# Tuning a minibinder against a bacterial DUF2442 protein

The target was a small bacterial protein containing DUF2442, a domain of unknown function.

Target sequence: MVEVNKAKYLGDYVINLSFNNGRSGNVNLEESLFNDKRAAFAVLRDKSEFSKFKVEHSTLVWGDEFELAAEYLFFLAFKDDPELQDQFKAWGYVA

Starting binder, a helical design of 83 residues: SEAIKEFPEYYHLNPEELLENFLRKLKESEELRKAFADVVKKSKEVKEKAKKGELSKKEKREKLREIKRAFFEKYQEYNAKQQ

Folding the sequences together gives this model.
């Protein structure tokens, strides 16, 4: 099971994440935040609100109840890695 | 799609592109539709209990997370069958 161990804010909508499998990488959430029309994402388009993330439940959490799946964050960080494509297909992130 | 609109805080694998693909899979699979409807029902029950003070804040979050993880596992199983 993929888990986020550490998170470091790099500015804008970019966070460096360390995962339980020893990989680390940068996730840029700008596209996710601006292309998703659900109201929960609108608040996070404000960078001051975006920067208030924390690591809880082995993933990124904002406020009381908004979180992203650790699998989705892992996908965003490593989406071009040819060794991981079968995993991403099973998670439903790739056709 | 109506179920997702009532359950946005639990849908942690759904950027817009993935949401459209997810909704298509719900149209294709009665099994997934039933599993997702169960997620929505159980999550509503947890929220009602917490609103009545029958669950702590921590208990509410843990139960909702368990419900989401259980669905994600079924979703992965469905996707594996399609490969």
């Amino acid at each position: 099971m993929v888990e986020v161990n550490k998170a470091k804010y790099l500015g804008d909508y970019v966070i460096n994440l360390s995962f339980n499998n020893g990989r680390s990488g940068n996730v840029n959430l700008e596209e996710s935040l601006f292309n998703d029309k659900r109201a929960a994402f609108a608040v996070l388009r404000d960078k001051s609100e975006f920067s208030k993330f924390k690591v809880e439940h082995s993933t990124l959490v904002w406020g009381d109840e908004f979180e992203l799946a650790a699998e989705y964050l892992f996908f965003l960080a490593f989406k071009d890695d040819p060794e991981l494509q079968d995993q991403f297909k099973a998670w439903g992130y790739v056709a | 799609s109506e179920a997702i609109k009532e359950f946005p805080e639990y849908y942690h694998l759904n950027p817009e592109e993935l949401l459209e693909n997810f909704l298509r899979k719900l149209k294709e699979s009665e099994e997934l539709r039933k599993a997702f409807a169960d997620v929505v029902k159980k999550s509503k029950e947890v929220k009602e209990k917490a609103k009545k003070g029958e669950l702590s804040k921590k208990e509410k979050r843990e139960k909702l997370r368990e419900i989401k993880r259980a669905f994600f596992e079924k979703y992965q199983e469905y996707n594996a069958k399609q490969q």

The target's site combined an acidic stretch (Glu65, Glu67 and Glu71) with His57 and a hydrophobic patch around Ala90, Trp91 and Tyr93. All structures and binding outcomes here were computed, not measured. Each mutant was built on the baseline, the best binder so far, and compared with it.

## 1. p.Leu13Phe + p.Lys68Asn

The binder's loop residue Leu13 rested against target Tyr93, while Lys68 in helix 4 had no stable partner. If the binder took on these mutations, its engagement was predicted to be enhanced.

Phe13 only grazed target Asp36, and Asn68 stayed unengaged. Binder Asn14 reached target Ser32 as binder His12 left target Leu68. These contacts did not clearly explain the gain, but the mutant became the baseline.

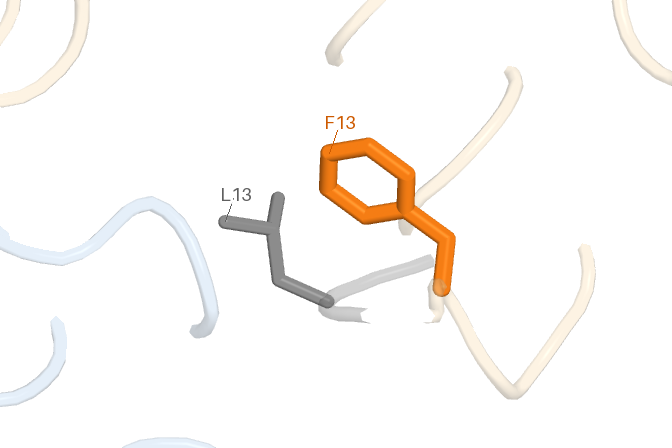
p.Leu13Phe with the old binder overlaid on the new pose: old side chain gray, new orange, and no target residues (otherwise blue) near enough to draw. Dashes in these pictures mark polar contacts in a single prediction; the text counts only contacts that most of the models share.

## 2. p.Lys57His + p.Arg65Gln + p.Asn79Ser

Along binder helix 4, Lys57 touched target Asp64, Arg65 met target His57 and formed a salt bridge with Glu67, and Asn79 hydrogen-bonded to the target's Ala90 backbone. Our model estimated that the mutations greatly diminished binding.

No reliable pose emerged. Removing a positive charge from the acidic stretch was one plausible cause.

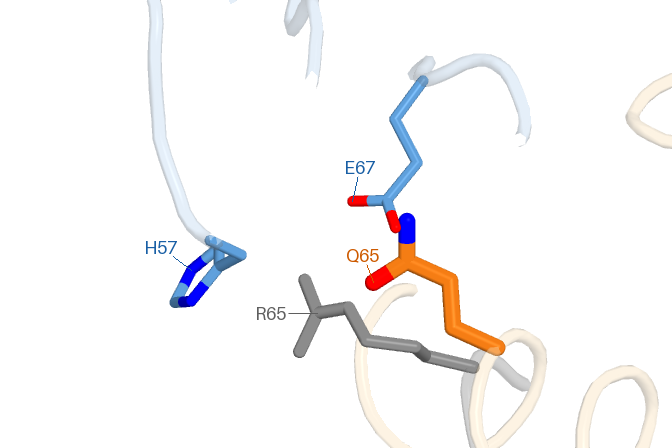
p.Arg65Gln overlaid on the earlier pose, beside target His57 and Glu67.

## 3. p.Pro8Tyr + p.His12Asn + p.Phe13Leu + p.Glu62Leu

Binder Pro8 and Glu62 had no lasting contacts, His12 brushed target Tyr72 and Tyr93, and Phe13 grazed target Asp36. The predicted binding outlook was strongly positive.

The binder shifted, settling Asn12 on target Tyr72, Leu13 on target Gly92 and Tyr93, and Leu62 on target His57. In helix 1, Tyr8 stayed free, but Glu9 and Tyr10 gained hydrogen bonds to target Arg38 and Glu67, respectively. A better overall fit probably helped, and all four mutations were carried forward.

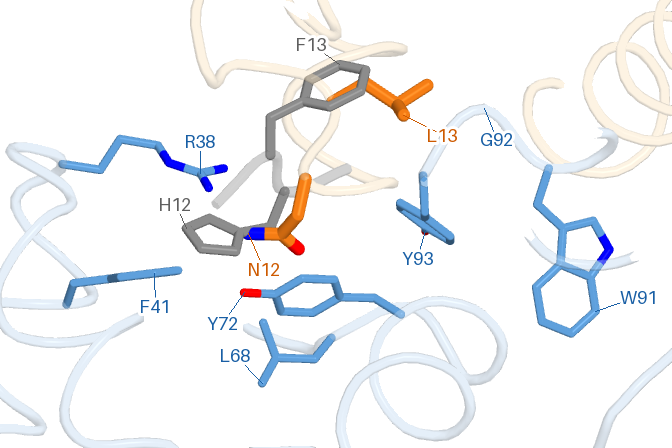
p.His12Asn + p.Phe13Leu near target Arg38, Tyr72, Gly92 and Tyr93.

## 4. p.Leu13Gln + p.Phe72Tyr

Binder Leu13 covered target Gly92 and Tyr93, and Phe72 in helix 4 lay against target Glu71 and Trp91. Under these mutations, predicted binding was far worse.

Both replacements kept those neighbors and hydrogen-bonded to the target's Trp91 backbone. Burying polar groups means stripping away their water, which may have cost more than the new bonds repaid.

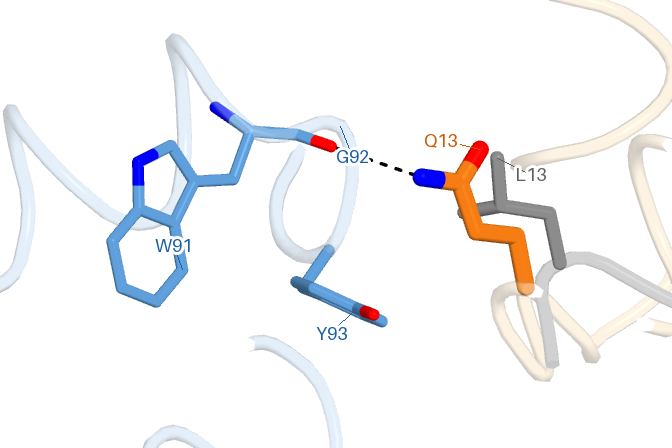
p.Leu13Gln beside target Trp91, Gly92 and Tyr93.

## 5. p.Arg61Ile + p.Gln76Met

In binder helix 4, Arg61 formed salt bridges with target Glu56 and Glu67, and Gln76 hydrogen-bonded to target Gln87 and Trp91. If the binder adopted this pair, engagement was expected to be impaired.

Both replacements retained some packing but lost the polar bonds, and binder Lys58 lost its bridge to target Glu56. Packing alone may have been a poor substitute, though neither mutation was tested separately.

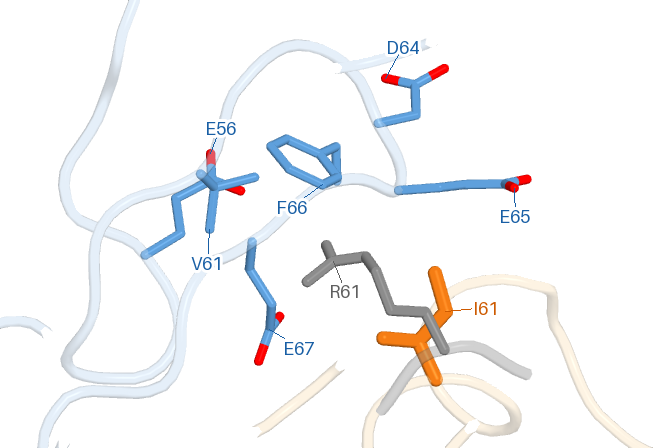
p.Arg61Ile near target Glu56, Asp64, Glu65 and Glu67.

## 6. p.Tyr10Glu + p.Leu18Gly + p.Lys58Glu + p.Glu73Lys

Binder Tyr10 and Lys58 bonded with target Glu67 and Glu56, respectively. Leu18 in helix 2 touched target Tyr93, and Glu73 touched target Met1. Our model estimated that this set sharply diminished binding.

Glu10 put a negative charge beside target Glu67, Gly18 lost contact, and Glu58 traded its salt bridge for a hydrogen bond to target His57. Lys73 still reached target Met1. Repulsion and lost hydrophobic packing probably both hurt.

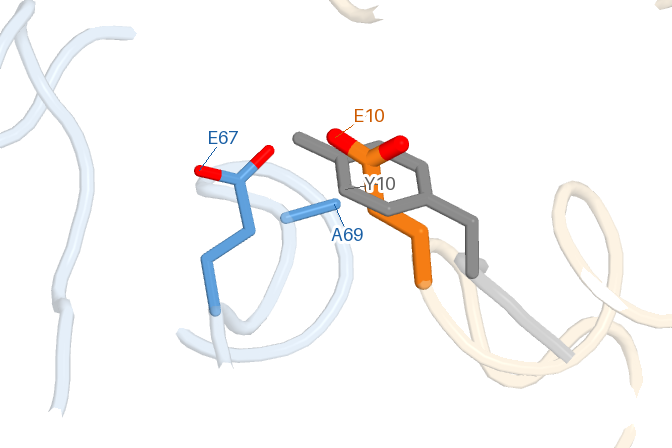
p.Tyr10Glu beside target Glu67 and Ala69.

## 7. p.Lys58Arg + p.Arg65Leu + p.Asn79Gln

Binder Lys58 paired with target Glu56, Arg65 with target Glu67 and the His57 backbone, and Asn79 with the target's Ala90 backbone. The computed binding outlook was strongly negative.

Arg58 kept its bridge and added a hydrogen bond to target His57. However, Leu65 scarcely reached the target, and the longer Gln79 lost the backbone bond. Those losses likely outweighed the gain.

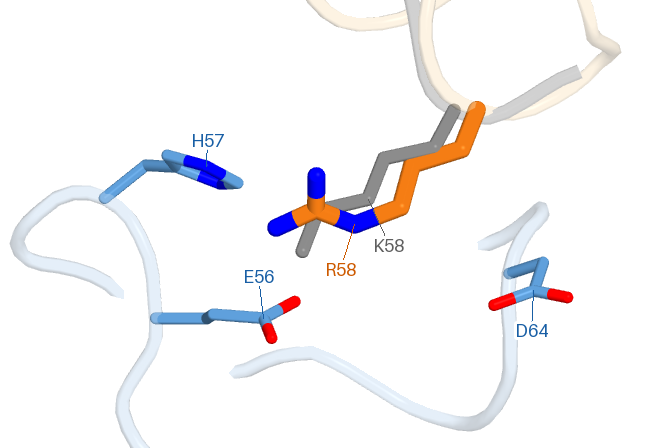
p.Lys58Arg near target Glu56, His57 and Asp64.

## 8. p.Leu62Val + p.Arg65Met + p.Glu73Asp

Binder Leu62 and Arg65 leaned on target His57, with Arg65 also bridging to target Glu67, while Glu73 touched target Met1. Under these mutations, modelled binding was worse.

Val62 kept its contact, whereas the shorter Asp73 let go. Met65 lay against target His57 and Glu67 without arginine's polar bonds, suggesting that a long side chain was not enough there.

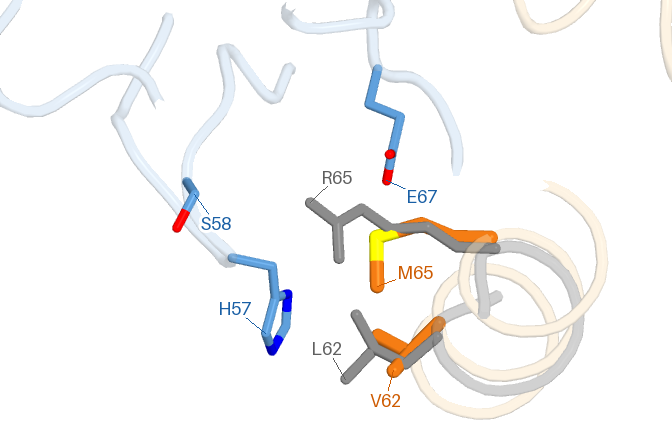
p.Arg65Met + p.Leu62Val beside target His57, Ser58 and Glu67.

## 9. p.Arg61Glu + p.Arg69His

Binder Arg61 bonded to target Glu56, Glu67 and the Asp64 backbone, while Arg69 touched target Met1. If the binder took on both mutations, engagement was predicted to be roughly preserved.

Glu61 lost all steady contact, while His69 kept target Met1 and hydrogen-bonded to Glu71. The contacts did not readily explain this tolerance. Perhaps His69 compensated, or Arg61 mattered less than its bonds suggested.

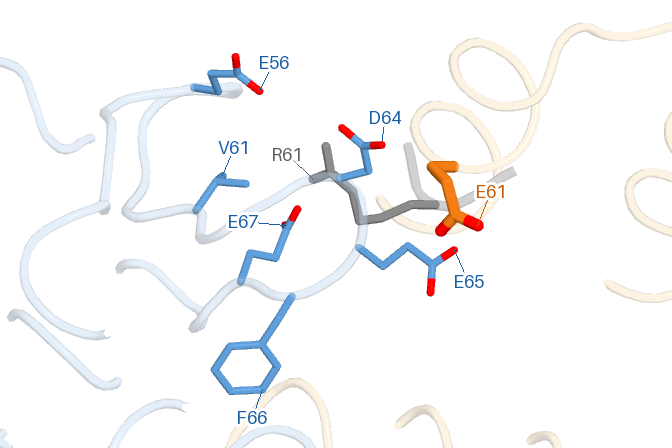
p.Arg61Glu near target Glu56, Asp64, Glu65 and Glu67.

## 10. p.Glu9Lys + p.Tyr11Phe + p.Phe72Gln

Binder Glu9 held target Arg38 through a backbone hydrogen bond, Tyr11 met target Ala69 and Tyr93, and Phe72 covered target Glu71 and Trp91. Our model estimated a large drop in binding.

Phe11 kept its partners, but Lys9 only skimmed target Arg38, possibly through charge repulsion. Gln72 exchanged aromatic packing for a bond to the target's Trp91 backbone, probably a poor trade.

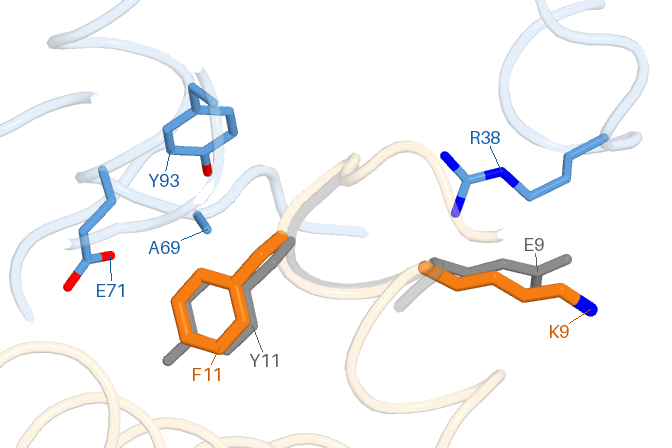
p.Tyr11Phe + p.Glu9Lys near target Arg38, Ala69, Glu71 and Tyr93.

## 11. p.Asn14Asp + p.Phe72Asp + p.Ala80Met

Binder Asn14 hydrogen-bonded to target Asp36, Phe72 sat on target Glu71 and Trp91, and Ala80 grazed target Ala90. The predicted binding outlook was negative.

Asp14 and Met80 found no stable partners, Asp72 lay near target Glu71, and binder Asn79 lost target Ala90. Placing acids near acids likely compounded the loss of the ring.

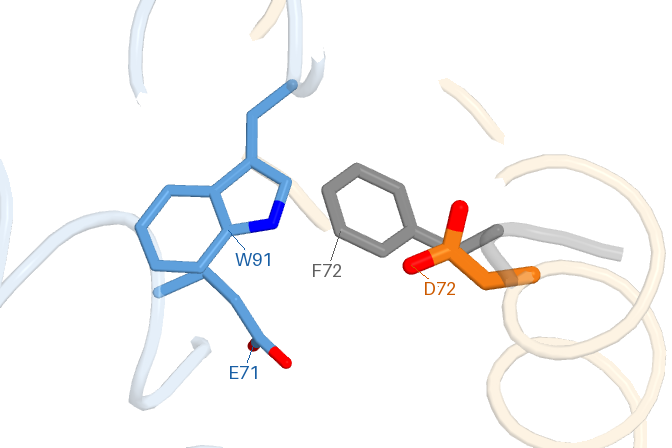
p.Phe72Asp beside target Glu71 and Trp91.

## 12. p.Phe72Asn + p.Ala80Leu

Binder Phe72 again started against target Glu71 and Trp91, with Ala80 near target Ala90. Under this pair, computed binding was worse.

Leu80 settled onto target Ala90, but Asn72 made only glancing contact. With no charge introduced, the missing aromatic surface was the likeliest explanation.

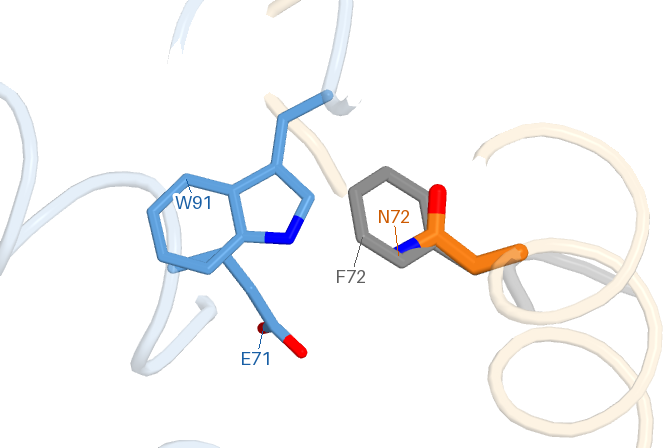
p.Phe72Asn beside target Glu71 and Trp91.

## 13. p.Phe36Met + p.Lys57Pro + p.Asn68Tyr

Binder Lys57 formed a salt bridge with target Glu65, while Phe36 in helix 3 and Asn68 had no steady target contacts. If the binder adopted this trio, engagement was expected to be enhanced.

Pro57 still touched target Glu65, without the bridge, and binder Arg61 gained packing against target Val61 and Glu67. Met36 and Tyr68 stayed unengaged, so the benefit may have come from subtle changes in binder shape. This mutant became the baseline.

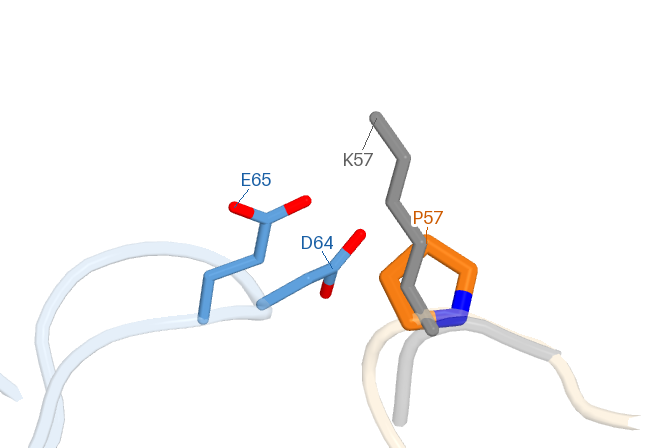
p.Lys57Pro beside target Asp64 and Glu65.

## 14. p.Asn12Val + p.Arg65His + p.Tyr75Trp

Binder Asn12 hydrogen-bonded to target Arg38, Arg65 held target His57 and Glu67, and Tyr75 skimmed target Ala90 through Gly92. Our model estimated that the mutations diminished binding.

Val12 still touched target Tyr72 but lost the Arg38 bond. His65 left target His57 and replaced the salt bridge with a hydrogen bond, while Trp75 remained peripheral. Weaker polar anchoring was a likely cause.

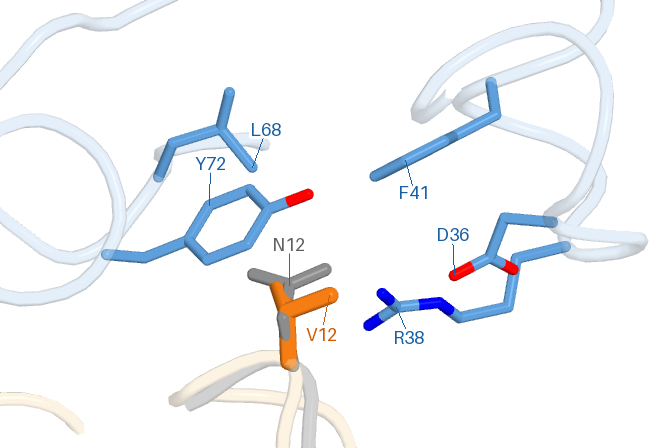
p.Asn12Val near target Asp36, Arg38 and Tyr72.

## 15. p.Tyr11Gly + p.Arg61Phe + p.Arg65Leu

Binder Tyr11 met target Ala69 and Tyr93, and both arginines bridged to the target's acidic stretch. The modelled binding outlook was strongly negative.

The mutant could not be placed reliably. Losing both charges may have weakened attraction, and glycine may have loosened helix 1.

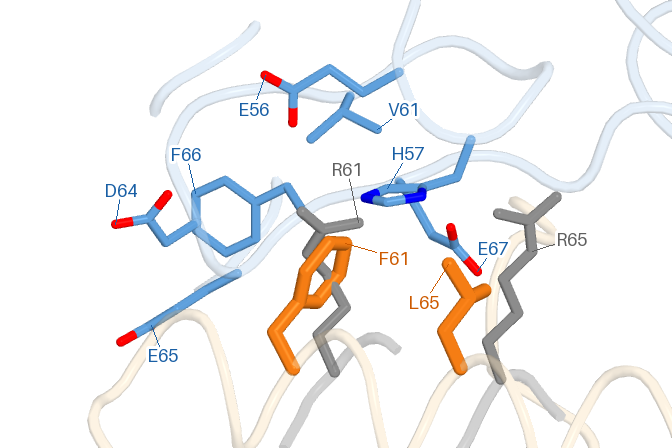
p.Arg61Phe + p.Arg65Leu with target Glu56, His57 and Glu67.

## 16. p.Tyr11Arg + p.Asn12Tyr + p.Glu73Met + p.Tyr75Phe

Binder Tyr11 contacted target Ala69 and Tyr93, and Asn12 contacted target Arg38 and Tyr72. Glu73 touched target Met1, and Tyr75 brushed the hydrophobic patch. Under these mutations, predicted binding was far worse.

Arg11 gained a salt bridge to target Glu71, while Met73 and Phe75 changed little. Tyr12 lost target Arg38 and occupied Gly92 and Tyr93, as binder Leu13 moved to target Leu68 and Tyr72. The bulky ring probably disrupted the loop's fit.

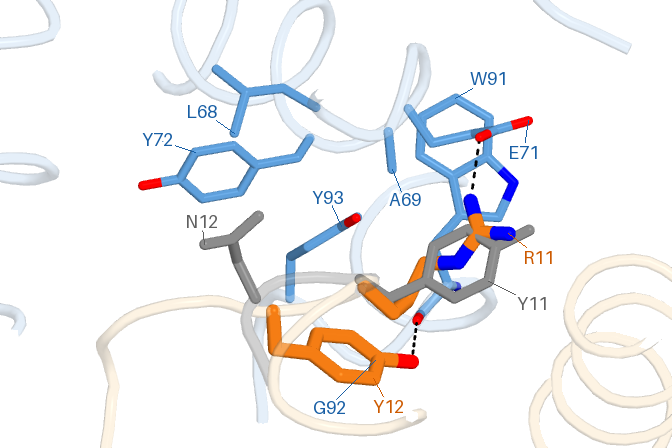
p.Asn12Tyr + p.Tyr11Arg near target Ala69, Glu71, Trp91, Gly92 and Tyr93.

## What this target wants from a binder

Mutant 13 was the best design, with far better predicted binding than the start. It carried p.Pro8Tyr + p.His12Asn + p.Phe36Met + p.Lys57Pro + p.Glu62Leu + p.Lys68Tyr.

Final sequence: SEAIKEFYEYYNLNPEELLENFLRKLKESEELRKAMADVVKKSKEVKEKAKKGELSPKEKRLKLREIYRAFFEKYQEYNAKQQ

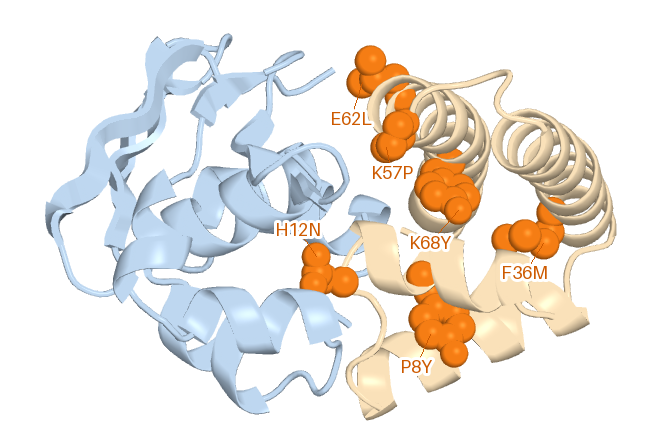
The final complex, with the target pale blue, the binder pale orange and side chains that differ from the start as orange spheres.

Because mutations always came in groups, the lessons for single positions are inferences. On binder helix 4, the predictions favored Arg65, long and positively charged, against target His57 and Glu67, and Phe72, a nonpolar ring, against target Glu71 and Trp91. Every mutant replacing either fared worse. They also favored keeping the amides Gln76 and Asn79 for hydrogen bonds to target Trp91 and Ala90, whereas Arg61 was replaceable in one pairing.

In and around the binder's loop, the predictions favored a small polar Asn12 beside target Arg38, with hydrophobic Leu13 and Leu18 on target Tyr93. They generally disfavored acids close to target Glu67 or Glu71, a bulky residue at binder position 12, and polar groups in the hydrophobic contacts, even when those groups made new hydrogen bonds.